# Substitutions in a nanobody against a gliding motility-associated protein

The target was the gliding motility-associated C-terminal domain-containing protein from Flavobacteriaceae.

Target sequence: MMDYPKYFTPNNDGYNDTWNIWSLKNQPESKIYIFDRFGKLIKQLSPAGEGWDGTFNGKPLPSTDYWFKAEYLDPKTGLNKEVNGHFSLKR

Starting nanobody, numbered sequentially along the chain: EVQLVESGGGLVQPGGSLTLSCAASGFTVSDNPMAWYRQAPGKKRELVAYILPSGSTLYMKSVKGRFTISRDNAKNSVYLQMNSLRAEDTAVYYCAAINVEGERYYWGQGTLVTVSS

Co-folded model of the target and the binder:
């Protein structure tokens, strides 16, 4: 089961300020797509990158639930996998 | 310069089918997320479907099972097959290309679909 943060707090206190699937950091070619609750694609991440800070075009997005789709390689089987989930932005 | 040209819209009876096409230039459809959106009169533009570079697709609940997004990489084109059309599907349909690295959406001019008896 892939582990991912269920929430983050982008308040610039140095803790939980970004969201990513950090458990995949050794697969920098994996793709993580973040969608708002209306289906708008907001961000594509690499697990090796800085993560999402809760903004789109420099504007802070609302404190609510967001969805992701992660496309990665299962290291145990060598097969491509796809996982969907959701998490909360809390300001 | 990115250009997206939609075609295939028209008047169709309830229960009918229609295929929308989106020809892209200045942009490679297989390398980027592509989408169909629609805007009904007096409503905000809403997602219909995505197709991701991997080939994975996502659909809004109201069209799942009736609409199919696909692409033809050789023609640099994206399609929306719409079956079992209903009056509530009446809208202007827009093709969108998403450059997620630049946080930018590119839009076509739209094609009108009218579902009426």
């Amino acid at each position: 089961m892939m582990d991912y943060p269920k929430y983050f707090t982008p308040n610039n206190d140095g803790y939980n300020d970004t969201w990513n699937i950090w458990s995949l950091k050794n697969q920098p070619e994996s793709k993580i797509y973040i969608f708002d609750r209306f289906g708008k694609l907001i961000k594509q991440l690499s697990p090796a990158g800085e993560g999402w800070d809760g903004t789109f075009n420099g504007k802070p997005l609302p404190s609510t639930d967001y969805w992701f789709k992660a496309e990665y390689l299962d290291p145990k089987t060598g097969l491509n996998k796809e996982v969907n989930g959701h998490f909360s932005l809390k300001r | 310069e990115v250009q997206l040209v939609e075609s295939g819209g028209g008047l169709v009876q309830p229960g009918g089918s229609l295929t929308l096409s989106c020809a892209a230039s200045g942009f490679t459809v297989s390398d980027n997320p592509m989408a169909w959106y629609r805007q009904a009169p007096g409503k905000k533009r809403e997602l219909v479907a995505y197709i991701l570079p991997s080939g994975s697709t996502l659909y809004m609940k109201s069209v799942k099972g009736r609409f199919t997004i696909s692409r033809d990489n050789a023609k640099n084109s994206v399609y929306l097959q719409m079956n079992s059309l209903r009056a509530e599907d009446t809208a202007v349909y827009y093709c969108a290309a998403i450059n997620v690295e630049g946080e930018r959406y590119y839009w076509g001019q739209g094609t009108l679909v009218t579902v009426s008896s």

All structures and outcomes here were predicted computationally and, though plausible, have not been checked by experiment.

## Proline 53 to leucine

Changing proline 53 to leucine in the nanobody's CDR2 sharply decreased predicted affinity. Pro53 had only grazed the target's Lys31 and Tyr33, yet the variant could not be placed reliably. Such faint contacts do not explain the loss, though leucine may have been a poor fit near the lysine's charge.

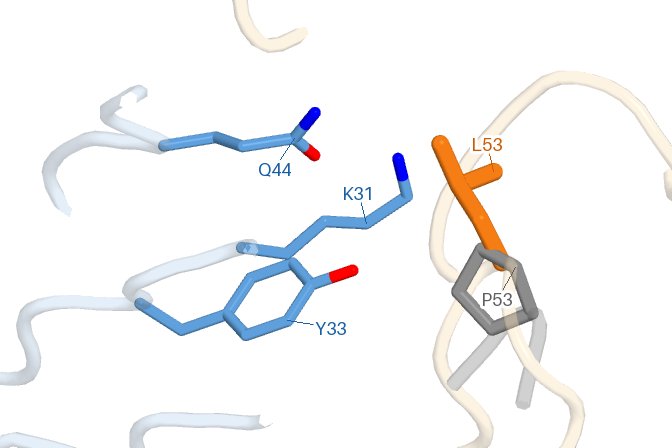
Proline 53 (old side chain, gray) to leucine (new, orange), with target Lys31, Tyr33 and Gln44 in blue. Here and below, any dashes link polar atoms that lie close in one sampled model; some don't hold up in repeat predictions, and the text doesn't count them.

## Proline 33 to tyrosine, tyrosine 50 to isoleucine, glutamate 103 to serine

With one substitution in each CDR, this variant came out far behind the starting design in the prediction. The binder's Pro33 and Tyr50 had rested against target Leu41, while Glu103 had formed a salt bridge with target Lys43. No dependable binding mode remained, and no single substitution could be blamed.

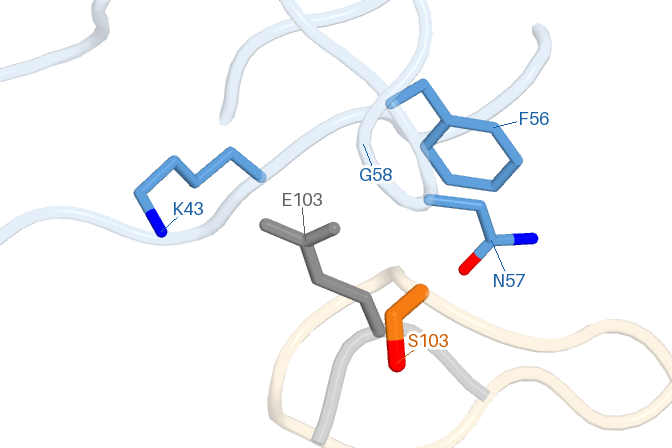
Glutamate 103 to serine, with target Lys43, Phe56 and Asn57.

## Tyrosine 50 to histidine, proline 53 to aspartate, serine 54 to aspartate

Predicted affinity increased with these three CDR2 substitutions, and the variant became the current lead. His50 kept the contacts with target Phe35 and Gly39 but gave up Leu41. Asp53 formed a salt bridge with target Lys31 and a hydrogen bond to Tyr33. Asp54 paired with target Lys69, although it lay near the like charge of Glu71. This variant alone could not show which change helped.

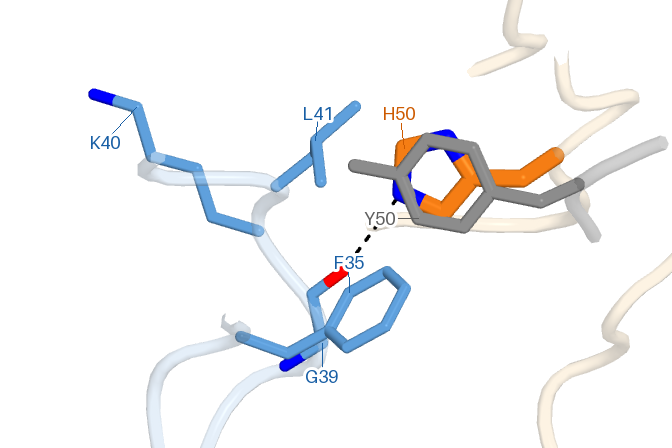
Tyrosine 50 to histidine, with target Phe35, Gly39 and Leu41.

## Arginine 104 to alanine

The substitution of arginine 104 to alanine in CDR3 fell far behind the current lead in the prediction. Arg104 had merely brushed target Phe56, too little to explain why the variant had no convincing placement. The arginine may have supported the shape of its own loop.

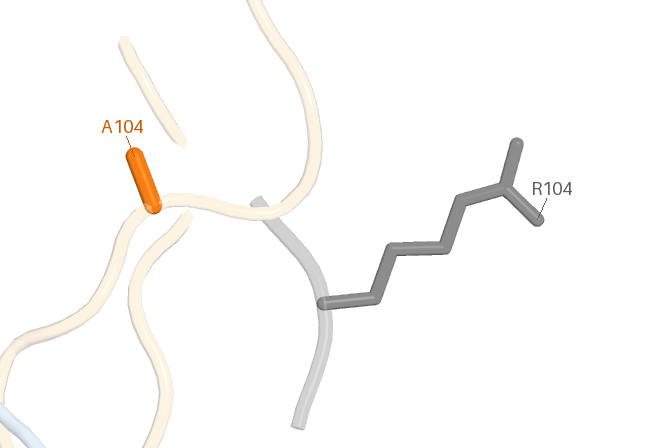
Arginine 104 to alanine, overlaid on the earlier design's pose, with no target residue near enough to draw.

## Leucine 52 to phenylalanine

Changing leucine 52 to phenylalanine in CDR2 caused a large decrease in predicted affinity. Both side chains lay against target Tyr33, Phe35 and Lys69. However, the binder's Asp53 and Asp54 lost their packing against Tyr33, and Asp54 lost its salt bridge, suggesting that the larger ring displaced its neighbors.

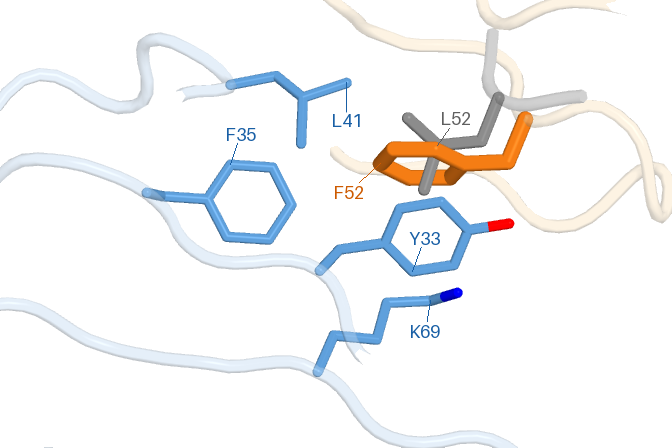
Leucine 52 to phenylalanine, among target Tyr33, Phe35, Leu41 and Lys69.

## Histidine 50 to tyrosine, aspartate 54 to serine, tyrosine 105 to aspartate

Two CDR2 reversions, together with tyrosine 105 to aspartate in CDR3, left the variant far behind in the prediction. No reliable complex emerged. Tyr105 had leaned on target Lys40 and Phe56 and hydrogen-bonded to the Leu41 backbone. A short aspartate probably could not do the same, but its effect was not isolated.

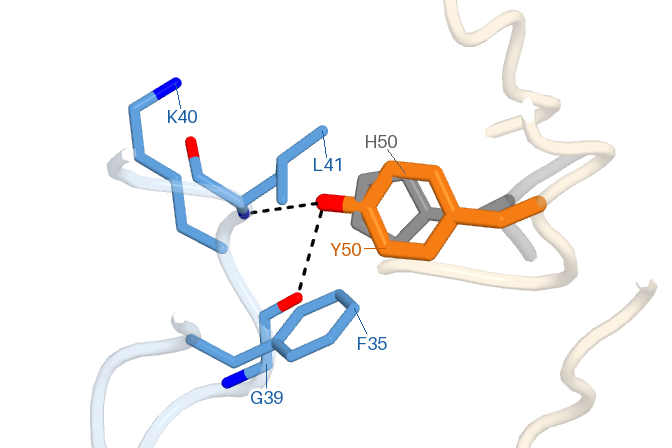
Histidine 50 to tyrosine, with target Phe35, Gly39, Lys40 and Leu41.

## Glycine 102 to glutamate

Glycine 102 to glutamate, in CDR3, came out ahead in the prediction and was carried forward. Glycine had made no stable contact, and glutamate only skimmed target Asn57, while the binder's Ile98 and Val100 lost some packing. The contacts do not account for the gain. A stiffer loop or longer-range attraction to the target's lysines may have contributed.

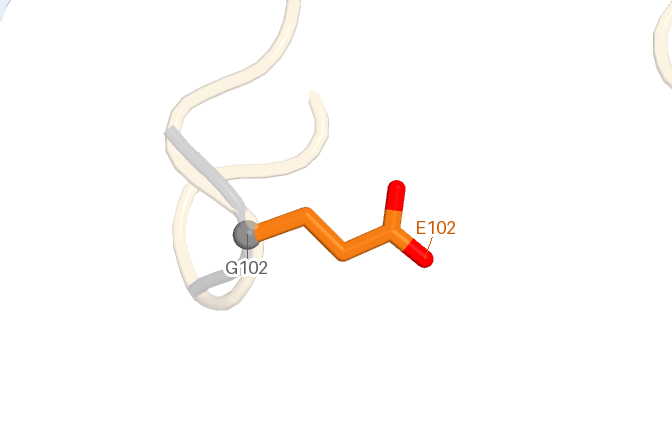
Glycine 102 to glutamate, with no target residue within drawing distance.

## Histidine 50 to tyrosine

On its own, histidine 50 to tyrosine decreased predicted affinity. Tyrosine kept histidine's contacts and added others, including a hydrogen bond to the backbone of target Leu41, but the binder's Leu52 came away from target Phe35. Extra contacts at one position may not repay disturbed packing at another.

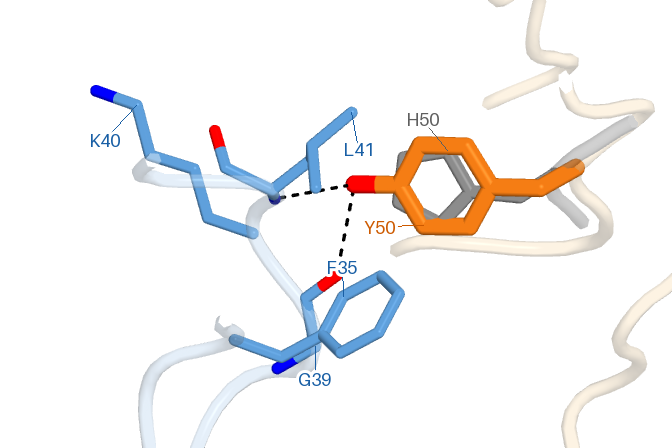
Histidine 50 to tyrosine, beside target Phe35, Gly39 and Leu41.

## Aspartate 53 to proline

Returning aspartate 53 to proline put the variant behind the current lead in the prediction. Proline still touched target Tyr33 but could neither hydrogen-bond to it nor pair with Lys31, and nearby CDR2 packing loosened. Those polar contacts were likely part of aspartate's advantage.

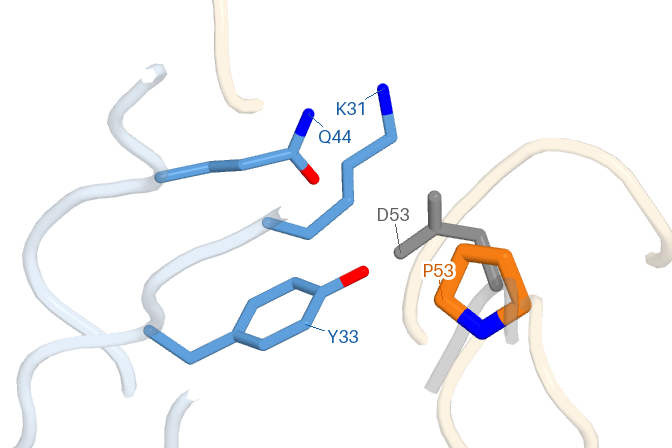
Aspartate 53 to proline, with target Lys31, Tyr33 and Gln44.

## Serine 56 to arginine

Predicted affinity decreased with serine 56 to arginine in CDR2. A hydrogen bond to target Lys69 gave way to a salt bridge with target Glu82, and the binder's Leu52 and Asp54 also lost their contacts with Lys69. The long, positive side chain may have pushed that lysine aside.

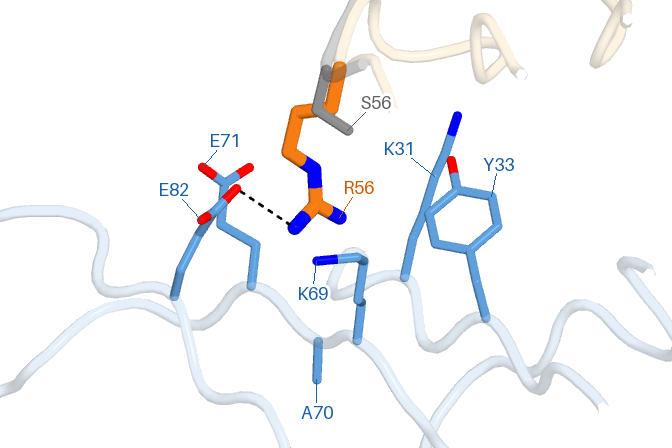
Serine 56 to arginine, near target Lys69, Glu71 and Glu82.

## Glutamate 103 to phenylalanine

Changing glutamate 103 to phenylalanine in CDR3 decreased predicted affinity steeply and left the nanobody's position uncertain. Glutamate had paired with target Lys43, rested on Phe56 and hydrogen-bonded to the Asn57 backbone. An aromatic ring offers packing but neither polar interaction, which probably explains the loss.

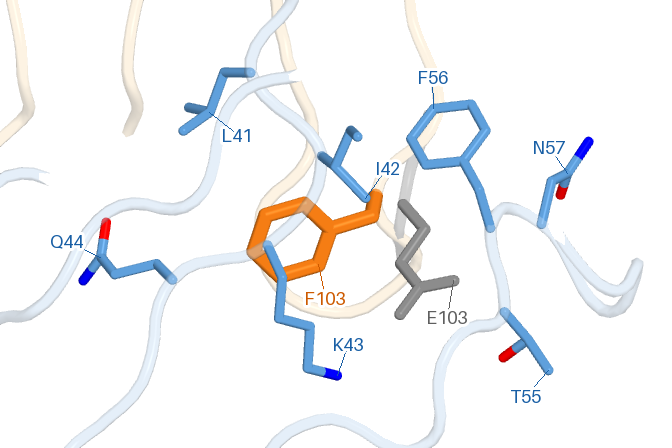
Glutamate 103 to phenylalanine, with target Lys43, Phe56 and Asn57.

## Aspartate 53 to glutamate

Lengthening aspartate 53 to glutamate left the variant behind in the prediction. The salt bridge with target Lys31 survived, but the contacts with target Tyr33 were exchanged for a hydrogen bond to Gln44. Charge alone seemed insufficient, since only the shorter acid engaged both Lys31 and Tyr33.

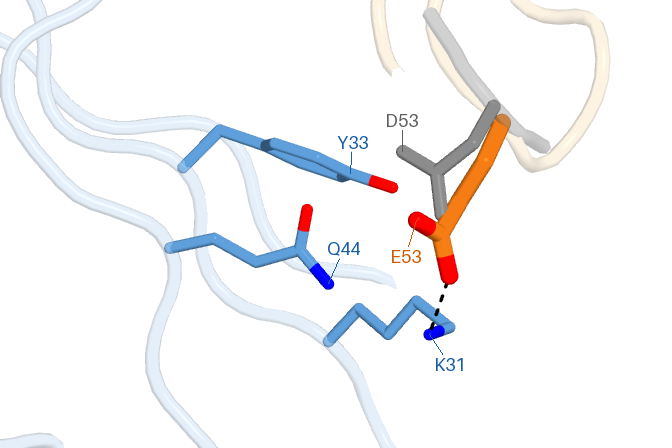
Aspartate 53 to glutamate, beside target Lys31, Tyr33 and Gln44.

## Proline 33 to isoleucine

In CDR1, proline 33 to isoleucine came out far behind in the prediction. Isoleucine kept the contact with target Leu41 and also reached target Tyr33. Meanwhile, the binder's His50 lost its hydrogen bond to target Gly39, and Asp53 and Asp54 no longer packed against Tyr33. The added bulk may have unseated CDR2.

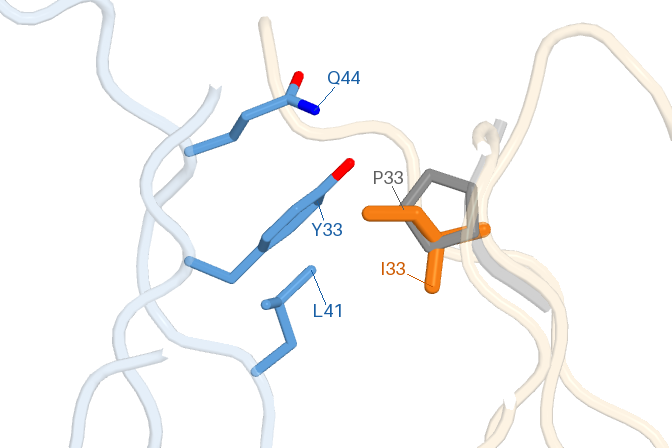
Proline 33 to isoleucine, with target Tyr33, Leu41 and Gln44.

## Aspartate 54 to serine

Restoring aspartate 54 to serine increased predicted affinity, making this variant the current lead. Serine gave up the salt bridge with target Lys69 and the packing against Tyr33, but hydrogen-bonded to target Glu71, as the binder's Ser56 now did too. Relief from charge repulsion probably outweighed the lost bridge. A favorable group of substitutions can thus carry one that is worth undoing.

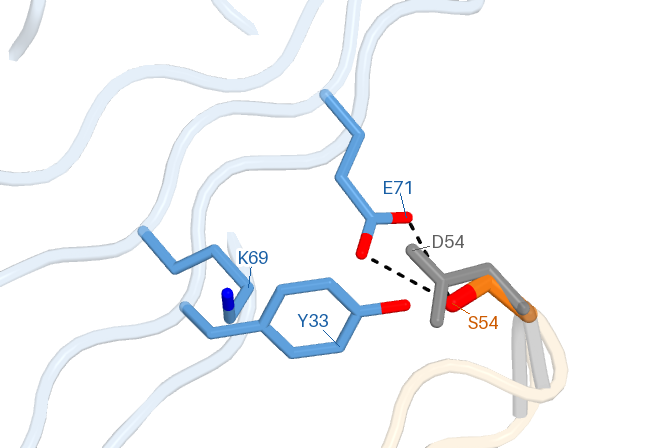
Aspartate 54 to serine, with target Tyr33, Lys69 and Glu71.

## Leucine 58 to isoleucine, valine 100 to isoleucine, glutamate 103 to arginine

Together, these substitutions in CDR2 and CDR3 greatly decreased predicted affinity. Both isoleucines kept their predecessors' contacts, whereas Arg103 placed a positive charge beside target Lys43, where a salt bridge had been. Repulsion was a plausible cause, although the three changes were not separated here.

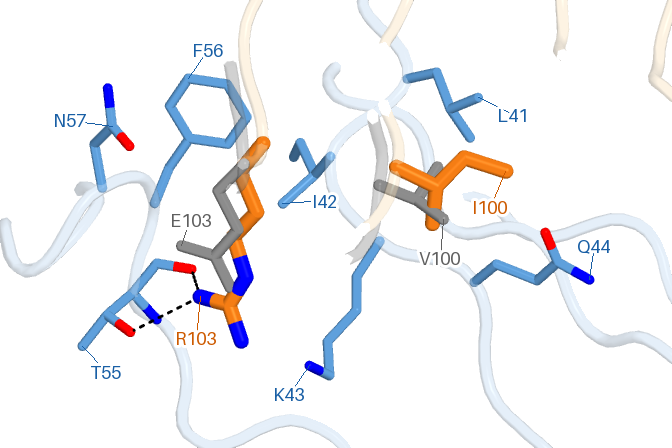
Glutamate 103 to arginine and valine 100 to isoleucine, with target Lys43, Gln44 and Phe56.

## Valine 100 to isoleucine

Taken alone, valine 100 to isoleucine finished about level with the current lead in the prediction and was not kept. It retained the contact with target Gln44 and added Leu41 and Lys43 without evident benefit. That made it an unlikely sole cause of the preceding loss.

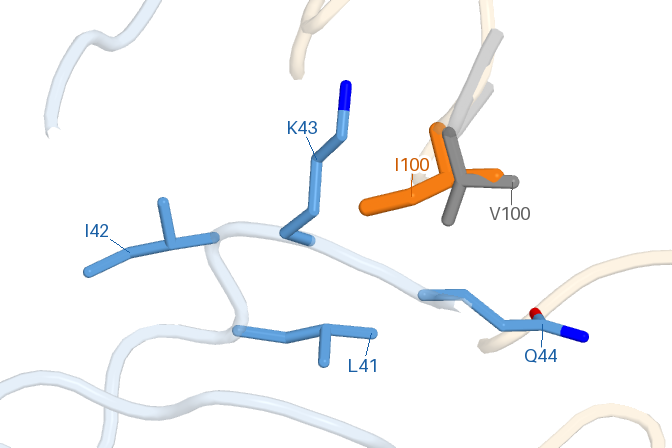
Valine 100 to isoleucine, with target Leu41, Lys43 and Gln44.

## Isoleucine 98 to methionine

Predicted affinity was essentially unchanged by isoleucine 98 to methionine in CDR3, so isoleucine stayed. It had scarcely reached target Leu41, whereas methionine lay against Leu41, Ile42 and Phe56. The cost of ordering a flexible side chain may have offset the broader contact.

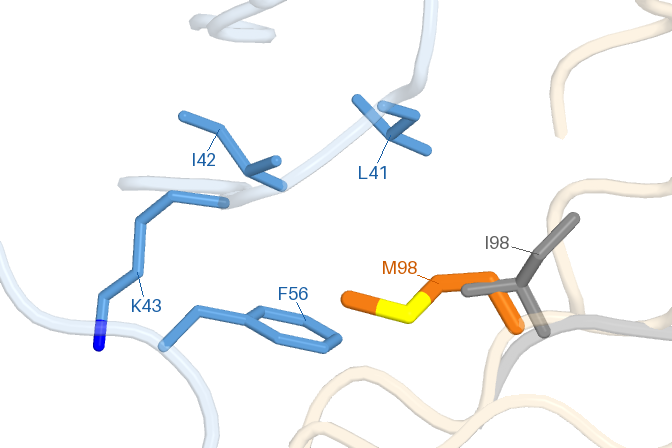
Isoleucine 98 to methionine, with target Leu41, Ile42 and Phe56.

## The final design and what the predictions favor

The best design came out far ahead of the start in the prediction. It carried tyrosine 50 to histidine, proline 53 to aspartate and glycine 102 to glutamate.

Final sequence: EVQLVESGGGLVQPGGSLTLSCAASGFTVSDNPMAWYRQAPGKKRELVAHILDSGSTLYMKSVKGRFTISRDNAKNSVYLQMNSLRAEDTAVYYCAAINVEEERYYWGQGTLVTVSS

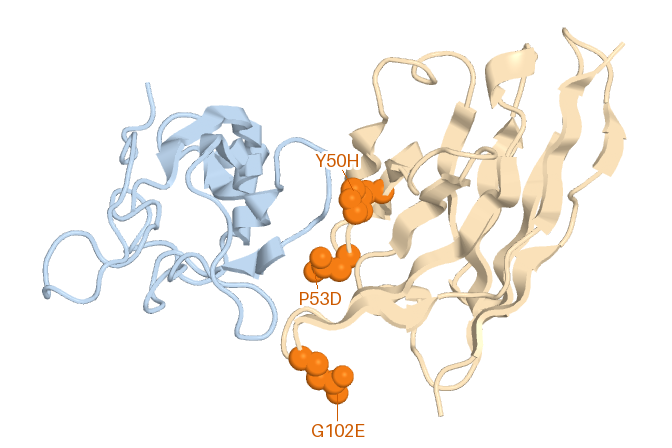
The final complex, with the target pale blue, the binder pale orange and side chains that differ from the start as orange spheres.

Against this target, the predictions favored precisely placed acids on the binder: Asp53 facing target Lys31 and Tyr33, and Glu103 facing target Lys43. Glutamate also helped at position 102, for unclear reasons. At position 54, next to target Glu71, neutral serine was preferred to aspartate.

Nonpolar contacts carried much of the remaining interface. The binder's His50, Leu52 and Leu58 covered target Phe35, Pro33 met target Leu41, and Tyr105 lay against target Lys40 and Phe56, although positions 58 and 105 were never changed alone. The predictions favored keeping Arg104 and the charge of Glu103, and avoiding arginine at 56 or added bulk at 33, 50 and 52. Extra hydrophobic contact at 98 or 100 brought no predicted gain.